Student: How does a binder cover a site that mixes greasy side chains, small glycines and charged arginines? The target is a MarR family DNA-binding transcriptional regulator from Actinomycetes.

Target sequence: MTATPGFGNNLVYLSVLIQRRFTQLCAEHDLTNAQAHLLCLVKDRPHGMSELGPLLGLAKPGLSGLVDRTERRGLVQRCSAEHDRRACTVSSTPLGKEIGDALYADVAARLPGIVDQLSPADRRLLEELVAAVIGATASDPCRADGDPAP

Starting minibinder: SEALSRIGKMDRDELADALENDPELLYEAVRAAMRVLGRNDEDEFEDYFATIDSLHERLREARAAGDPEAVESIMDEAERFLSPFGGVIYLAAQ

Co-folded model of the target and the binder:
Amino acid sequence: MTATPGFGNNLVYLSVLIQRRFTQLCAEHDLTNAQAHLLCLVKDRPHGMSELGPLLGLAKPGLSGLVDRTERRGLVQRCSAEHDRRACTVSSTPLGKEIGDALYADVAARLPGIVDQLSPADRRLLEELVAAVIGATASDPCRADGDPAP
Amino acid sequence: SEALSRIGKMDRDELADALENDPELLYEAVRAAMRVLGRNDEDEFEDYFATIDSLHERLREARAAGDPEAVESIMDEAERFLSPFGGVIYLAAQ
């Protein structure tokens, strides 16, 4: 009984450390956390604005601001629907995909630095255990590090 | 932050009352949570504040109309909105 509450709290704290590092890496690519999430969501297919709001945790005014700024940078584009603006979807541009892929590679290479204080043996064990946990639960191919645990 | 700690100690009814009557508490809490996460972009804050404003206005309208299903739906949305900050909120409330 005595160890369980400490481990759970430590997992919550670890998630905060992971999110802080992820945000730092996004900033090096001139992306906010929300912009990185948007790029991840639209990389493989367009999404409607009504789909994106719940996924990004934003109501329409906040989502519109995010999409406008991201579109102004040329990273996403709204696909027109001549008769219904609300049917408009958001898709990645070639530049948006390029930057998203670069961020993904950077995260893969550099986010593990958060555990550099561990010995090589402990780091290798942690990698194996994390992979085992993810293998038991993961099914979403679009799992950006910017999707924080609750 | 005091706002962050206060939000973390609220139940759903208390959160609804705060959202209806003191949305600035949520602005302060979300800004504090985002700063803990290293997120300091003012435009990003504005998107979250605009979302709080939307929730606030819609909650006031649903309560004035006596529409409890709308209130519940809005509060489900508010909880999803706060979910990315859940770890920070939890730690601040301890």

Tutor: It has to match each patch. Initially, binder Y90 and L91 cover target V12, Y48 and T51 lie against target L58, and D47 forms a salt bridge with target R69. All structures and binding effects here are a prediction model's plausible guesses, not measurements.

Student: What does F81V do in the binder's fifth helix?

Tutor: Predicted binding is stronger, so this becomes the parent sequence. Both side chains only graze target G57. Elsewhere, binder R80 gains contact with target P54, while L37 loses its backbone hydrogen bond to target T23. The benefit may be indirect, through how the helix settles.

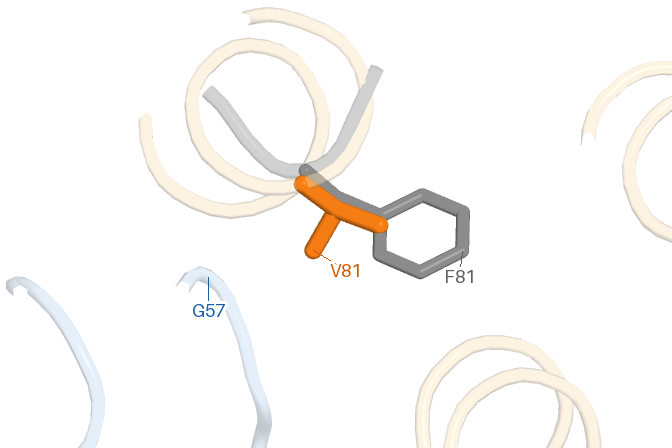
F81V beside target G57, with the old side chain gray, the new one orange and target residues blue. Dashes in these pictures mark polar contacts in a single prediction; the text goes by what most predictions agree on, which may be fewer bonds.

Student: And D43V+D47R+G87T?

Tutor: Binding is predicted to be much weaker, with no reliable placement of the binder. In the parent sequence, both aspartates meet target R69, and G87 skims target V12. Putting arginine opposite arginine plausibly causes repulsion, though the changes aren't separated.

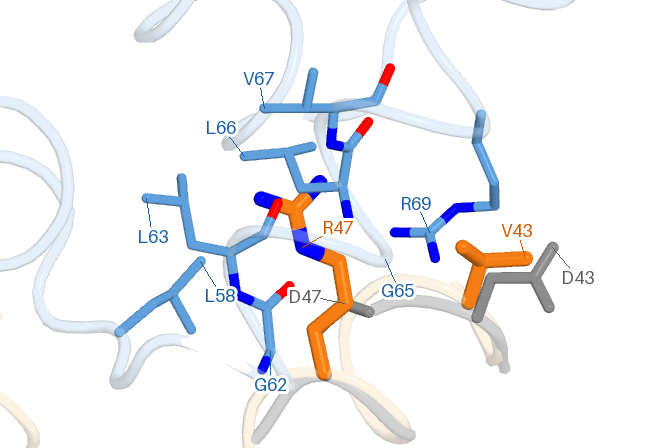
D47R and D43V overlaid on the parent sequence's pose, near target G62, L66 and R69.

Student: What about T51S, in the fourth helix?

Tutor: Predicted binding is about the same, so T51 stays. Serine still touches target L58 and A59 and hydrogen-bonds to the A59 backbone, while binder V81 picks up L58. Threonine's methyl group seems dispensable.

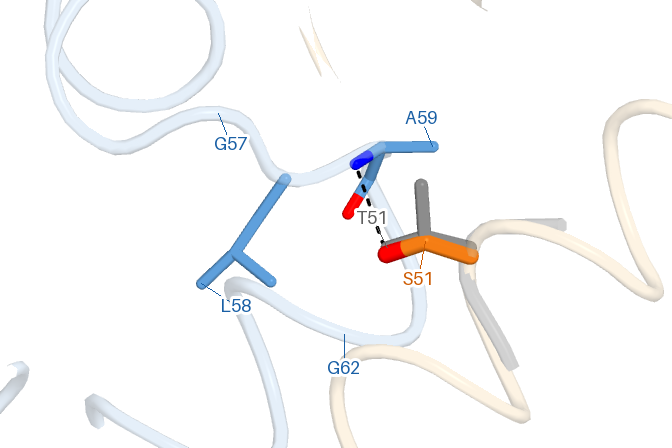
T51S with target L58 and A59.

Student: How does R39L+E77N+V81E fare?

Tutor: Far weaker binding is predicted, and no convincing complex emerges. Previously, binder R39 rests against target T23 and N33, while E77 and V81 brush target A59 and G57, respectively. A charge at the hydrophobic position 81 could be costly, but any of the changes might contribute.

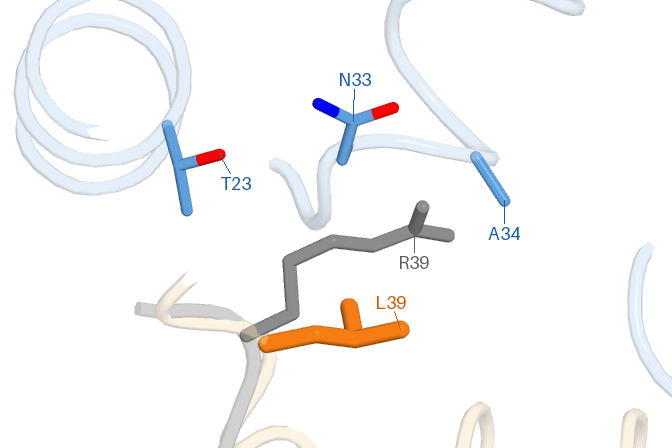
R39L superimposed on the parent sequence's pose, with target T23, N33 and A34.

Student: And R39M+F49K+S54D?

Tutor: This strengthens predicted binding and becomes the parent sequence. In the binder's loop, M39 keeps target N33 but lets go of T23. D54 adds target A59 to serine's contact with P61, and position 49 has no lasting contact either way.

Elsewhere, binder L37 regains its bond to target T23, P84 makes a backbone hydrogen bond to target Q19, and V88 replaces L37 against target V16. Binder E44 loses its hydrogen bond to target T32 and its packing against A34. The interface seems to resettle, and no single change can take credit.

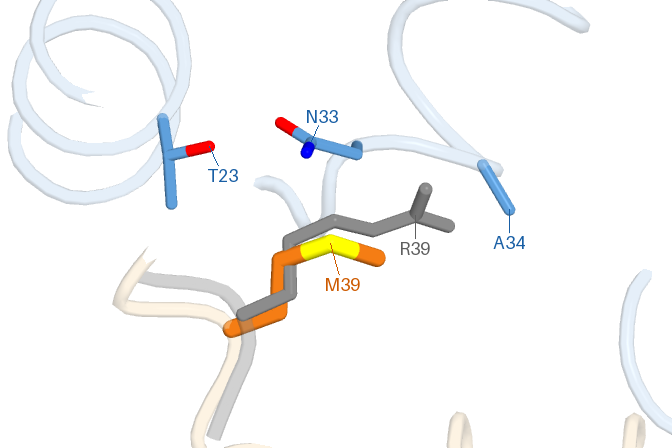
R39M beside target T23, N33 and A34.

Student: What happens with D11N+S83A+G87A?

Tutor: Predicted binding hardly moves. Binder positions 11 and 83 stay out of steady contact. A87 skims target S15 and Q19 as well as glycine's neighbors V12 and V16, while binder P84 loses its bond to Q19. There appears to be room for a methyl group.

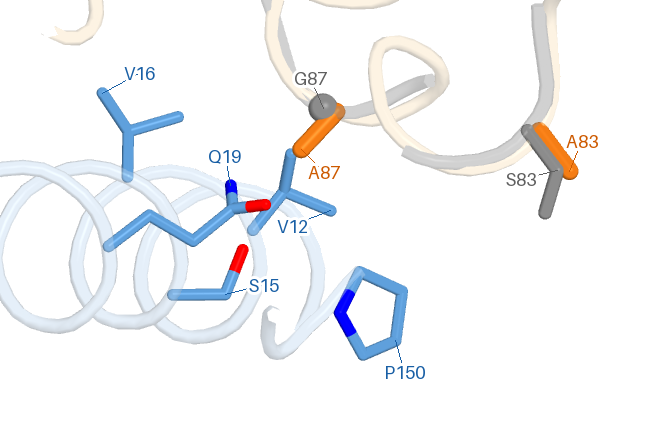
G87A and S83A with target V12, S15, V16 and Q19.

Student: And E72D+A78L+V81L?

Tutor: The variant is expected to bind about equally well. Binder positions 72 and 78 hold no steady contact before or after, and leucine, like valine, only grazes target G57. The added bulk finds nothing new to cover.

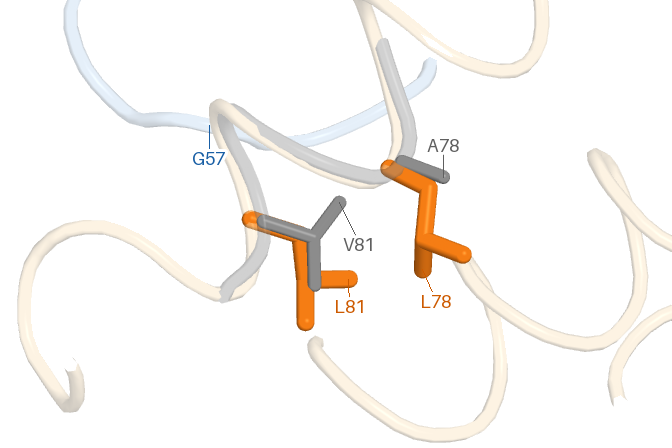
V81L and A78L with target G57.

Student: What about D54S+A65S+V88I?

Tutor: Predicted binding stays level. Restoring serine drops target A59 but keeps P61, I88 covers target V16 as valine does, and position 65 remains out of contact. This suggests D54 isn't essential to the earlier gain, although the accompanying changes could mask a loss.

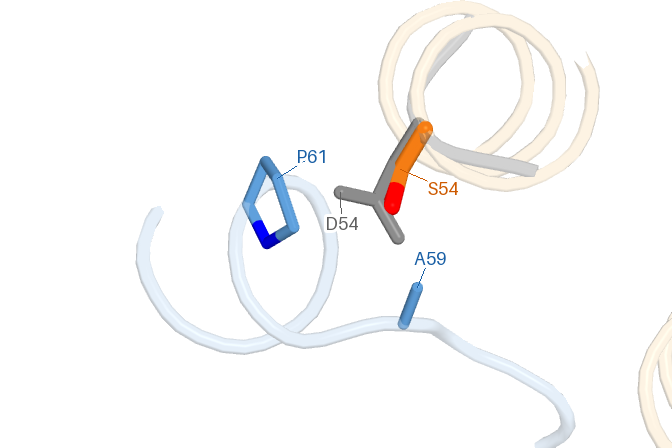
D54S beside target A59 and P61.

Student: What does R80H do alone?

Tutor: It leaves predicted binding essentially unchanged. Histidine rests against target P54 just as arginine does, so that contact probably needs some surface more than a positive charge.

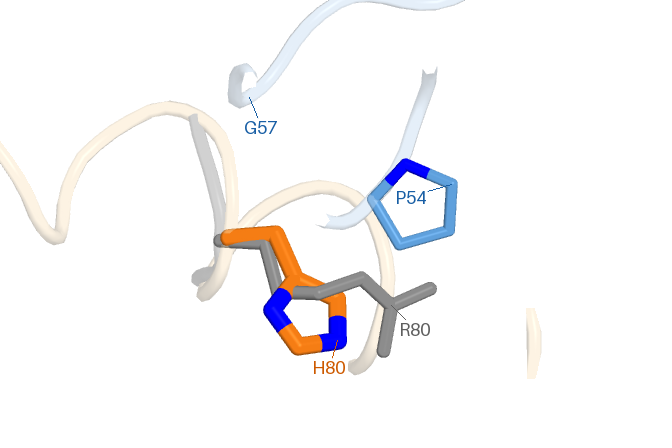
R80H with target P54 and G57.

Student: And D43Q?

Tutor: Similar binding is predicted. Glutamine lies against target R69 as aspartate does. The charge at binder position 43 seems optional, which fits with D47 supplying the salt bridge.

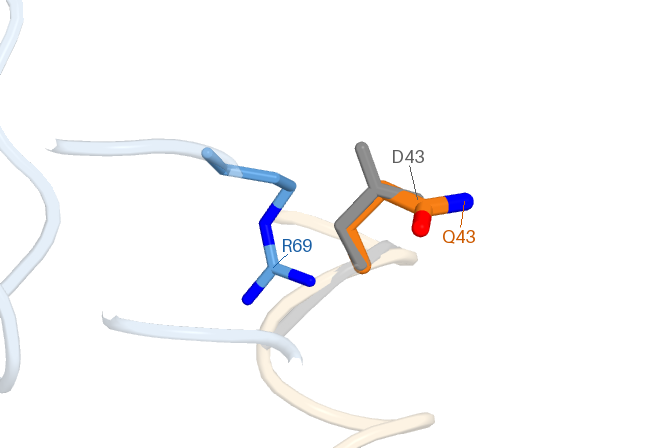
D43Q next to target R69.

Student: How about P84Y?

Tutor: Modelled binding is about as strong as before. Tyrosine keeps the backbone hydrogen bond to target Q19, adds a hydrogen bond to N33 and leans on H37. The contacts don't explain why there is no gain.

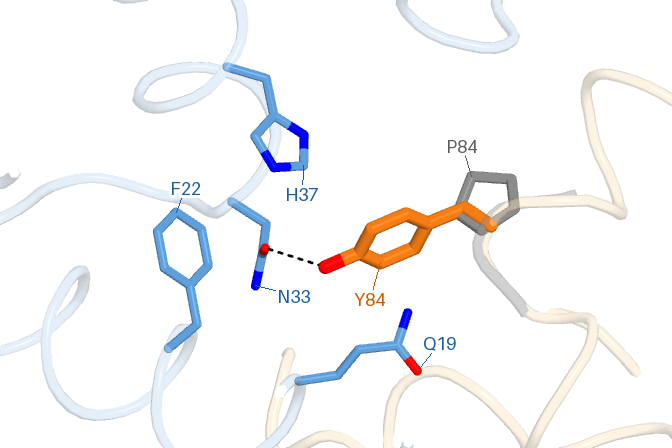
P84Y among target Q19, F22, N33 and H37.

Student: And G38E, in the binder's loop?

Tutor: It makes little difference to predicted binding, so G38 stays. Glycine scarcely reaches target R20 and T23, whereas glutamate forms a salt bridge with R20 and a hydrogen bond with Q24. Those bonds may merely repay the cost of stripping water from polar groups.

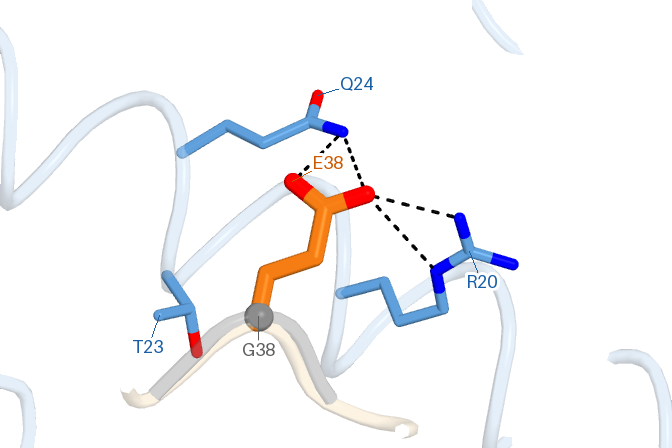
G38E with target R20, T23 and Q24.

Student: What comes of E44Y+E77D+R80A?

Tutor: Predicted binding is much weaker. Binder E44 touches target T32 and hydrogen-bonds to the A34 backbone, while tyrosine lies against N33 and A34 without that bond. D77 loses a faint contact with target A59, and A80 gives up target P54, only brushing G57. Carboxylates suit backbone NH groups, so losing E44 may matter, as may the lost packing.

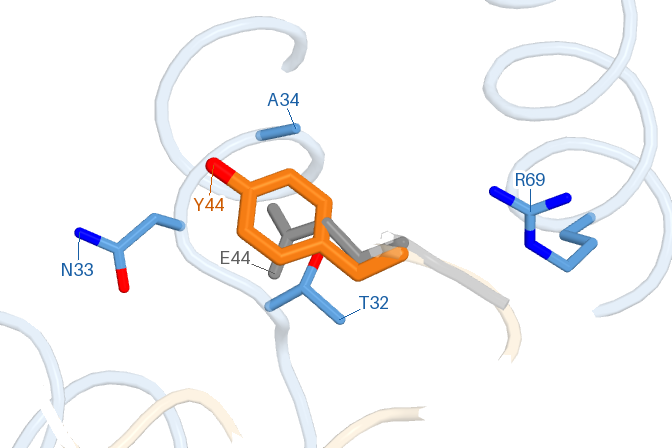
E44Y beside target T32, N33 and A34.

Student: And L37Q+T51Q+A78F?

Tutor: Expected binding weakens sharply. Q37 keeps the backbone bond to target T23 but loses leucine's contact with Q19. Q51 keeps threonine's contacts and adds target G62, while position 78 still has no steady partner. Elsewhere, binder M39 leaves target N33, E44 loses its bond to target A34, and D47 leaves target L66. Perhaps the longer Q51 or the loss of leucine shifts the binder.

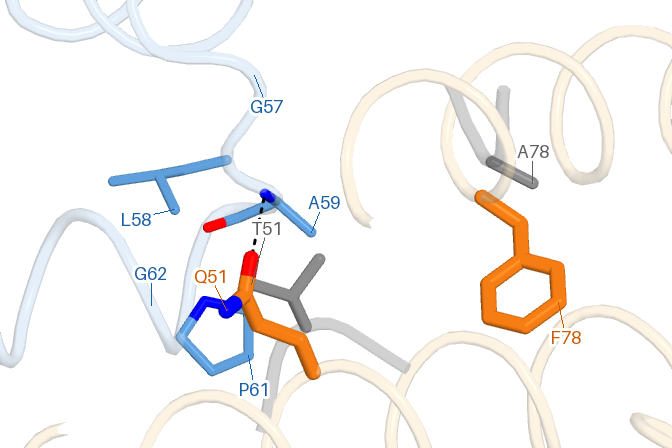
T51Q and A78F with target L58, A59 and G62.

Student: What about D47W+T51V+G87Y?

Tutor: The prediction is far weaker binding, with no dependable bound arrangement. Tryptophan cannot reproduce D47's salt bridge to target R69, valine lacks T51's hydroxyl for bonding to target A59, and tyrosine may crowd target V12 and V16, which glycine just skims. Any of these could be responsible.

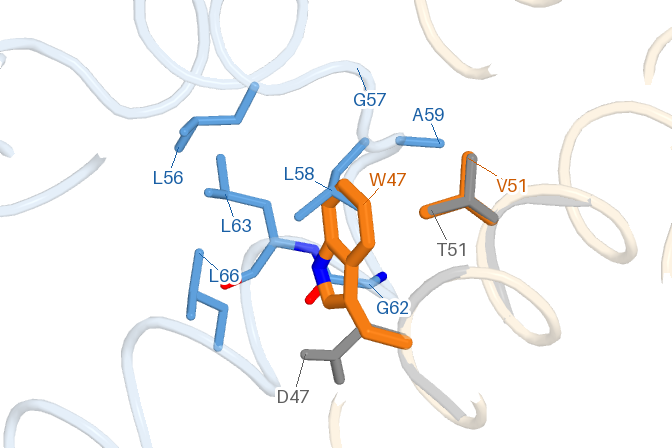
D47W and T51V placed on the parent sequence's pose, near target L58, A59, G62 and L66.

Student: Which design is best overall?

Tutor: The one carrying F81V+R39M+F49K+S54D. Its interface is confidently modelled, and its predicted binding is much stronger than the starting design's.

Final sequence: SEALSRIGKMDRDELADALENDPELLYEAVRAAMRVLGMNDEDEFEDYKATIDDLHERLREARAAGDPEAVESIMDEAERVLSPFGGVIYLAAQ

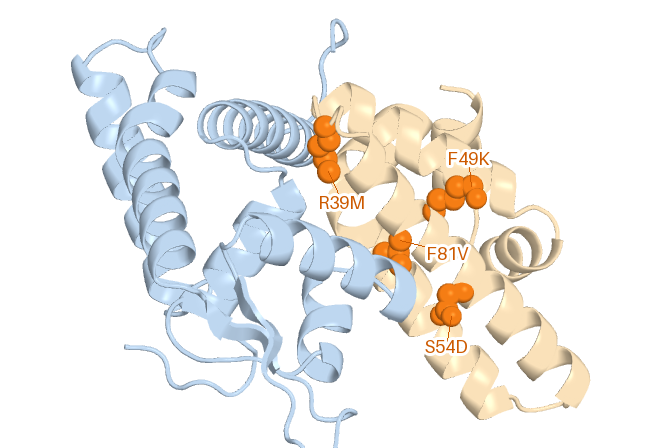
The final complex, with the target pale blue, the binder pale orange and side chains that differ from the start as orange spheres.

Student: So what does this target want from a binder?

Tutor: The predictions favor acidic residues at binder positions 44 and 47, facing the target's A34 backbone and R69, and a small hydroxyl side chain at 51 for the A59 backbone. Hydrophobic packing accompanies them: binder L37 on target Q19, Y48 on L58, V88 on V16, and Y90 and L91 around V12. These preferences rest largely on contacts and combined changes. Valine over phenylalanine at 81 is the only isolated gain, while M39, K49 and D54 help as a set.

Binder positions 38, 43, 80 and 84 each tolerate a substitution, but extra polar contacts need not strengthen predicted binding. The predictions argue against combinations that remove the acids at 44 or 47, put glutamine at both 37 and 51, or place a charge at 81.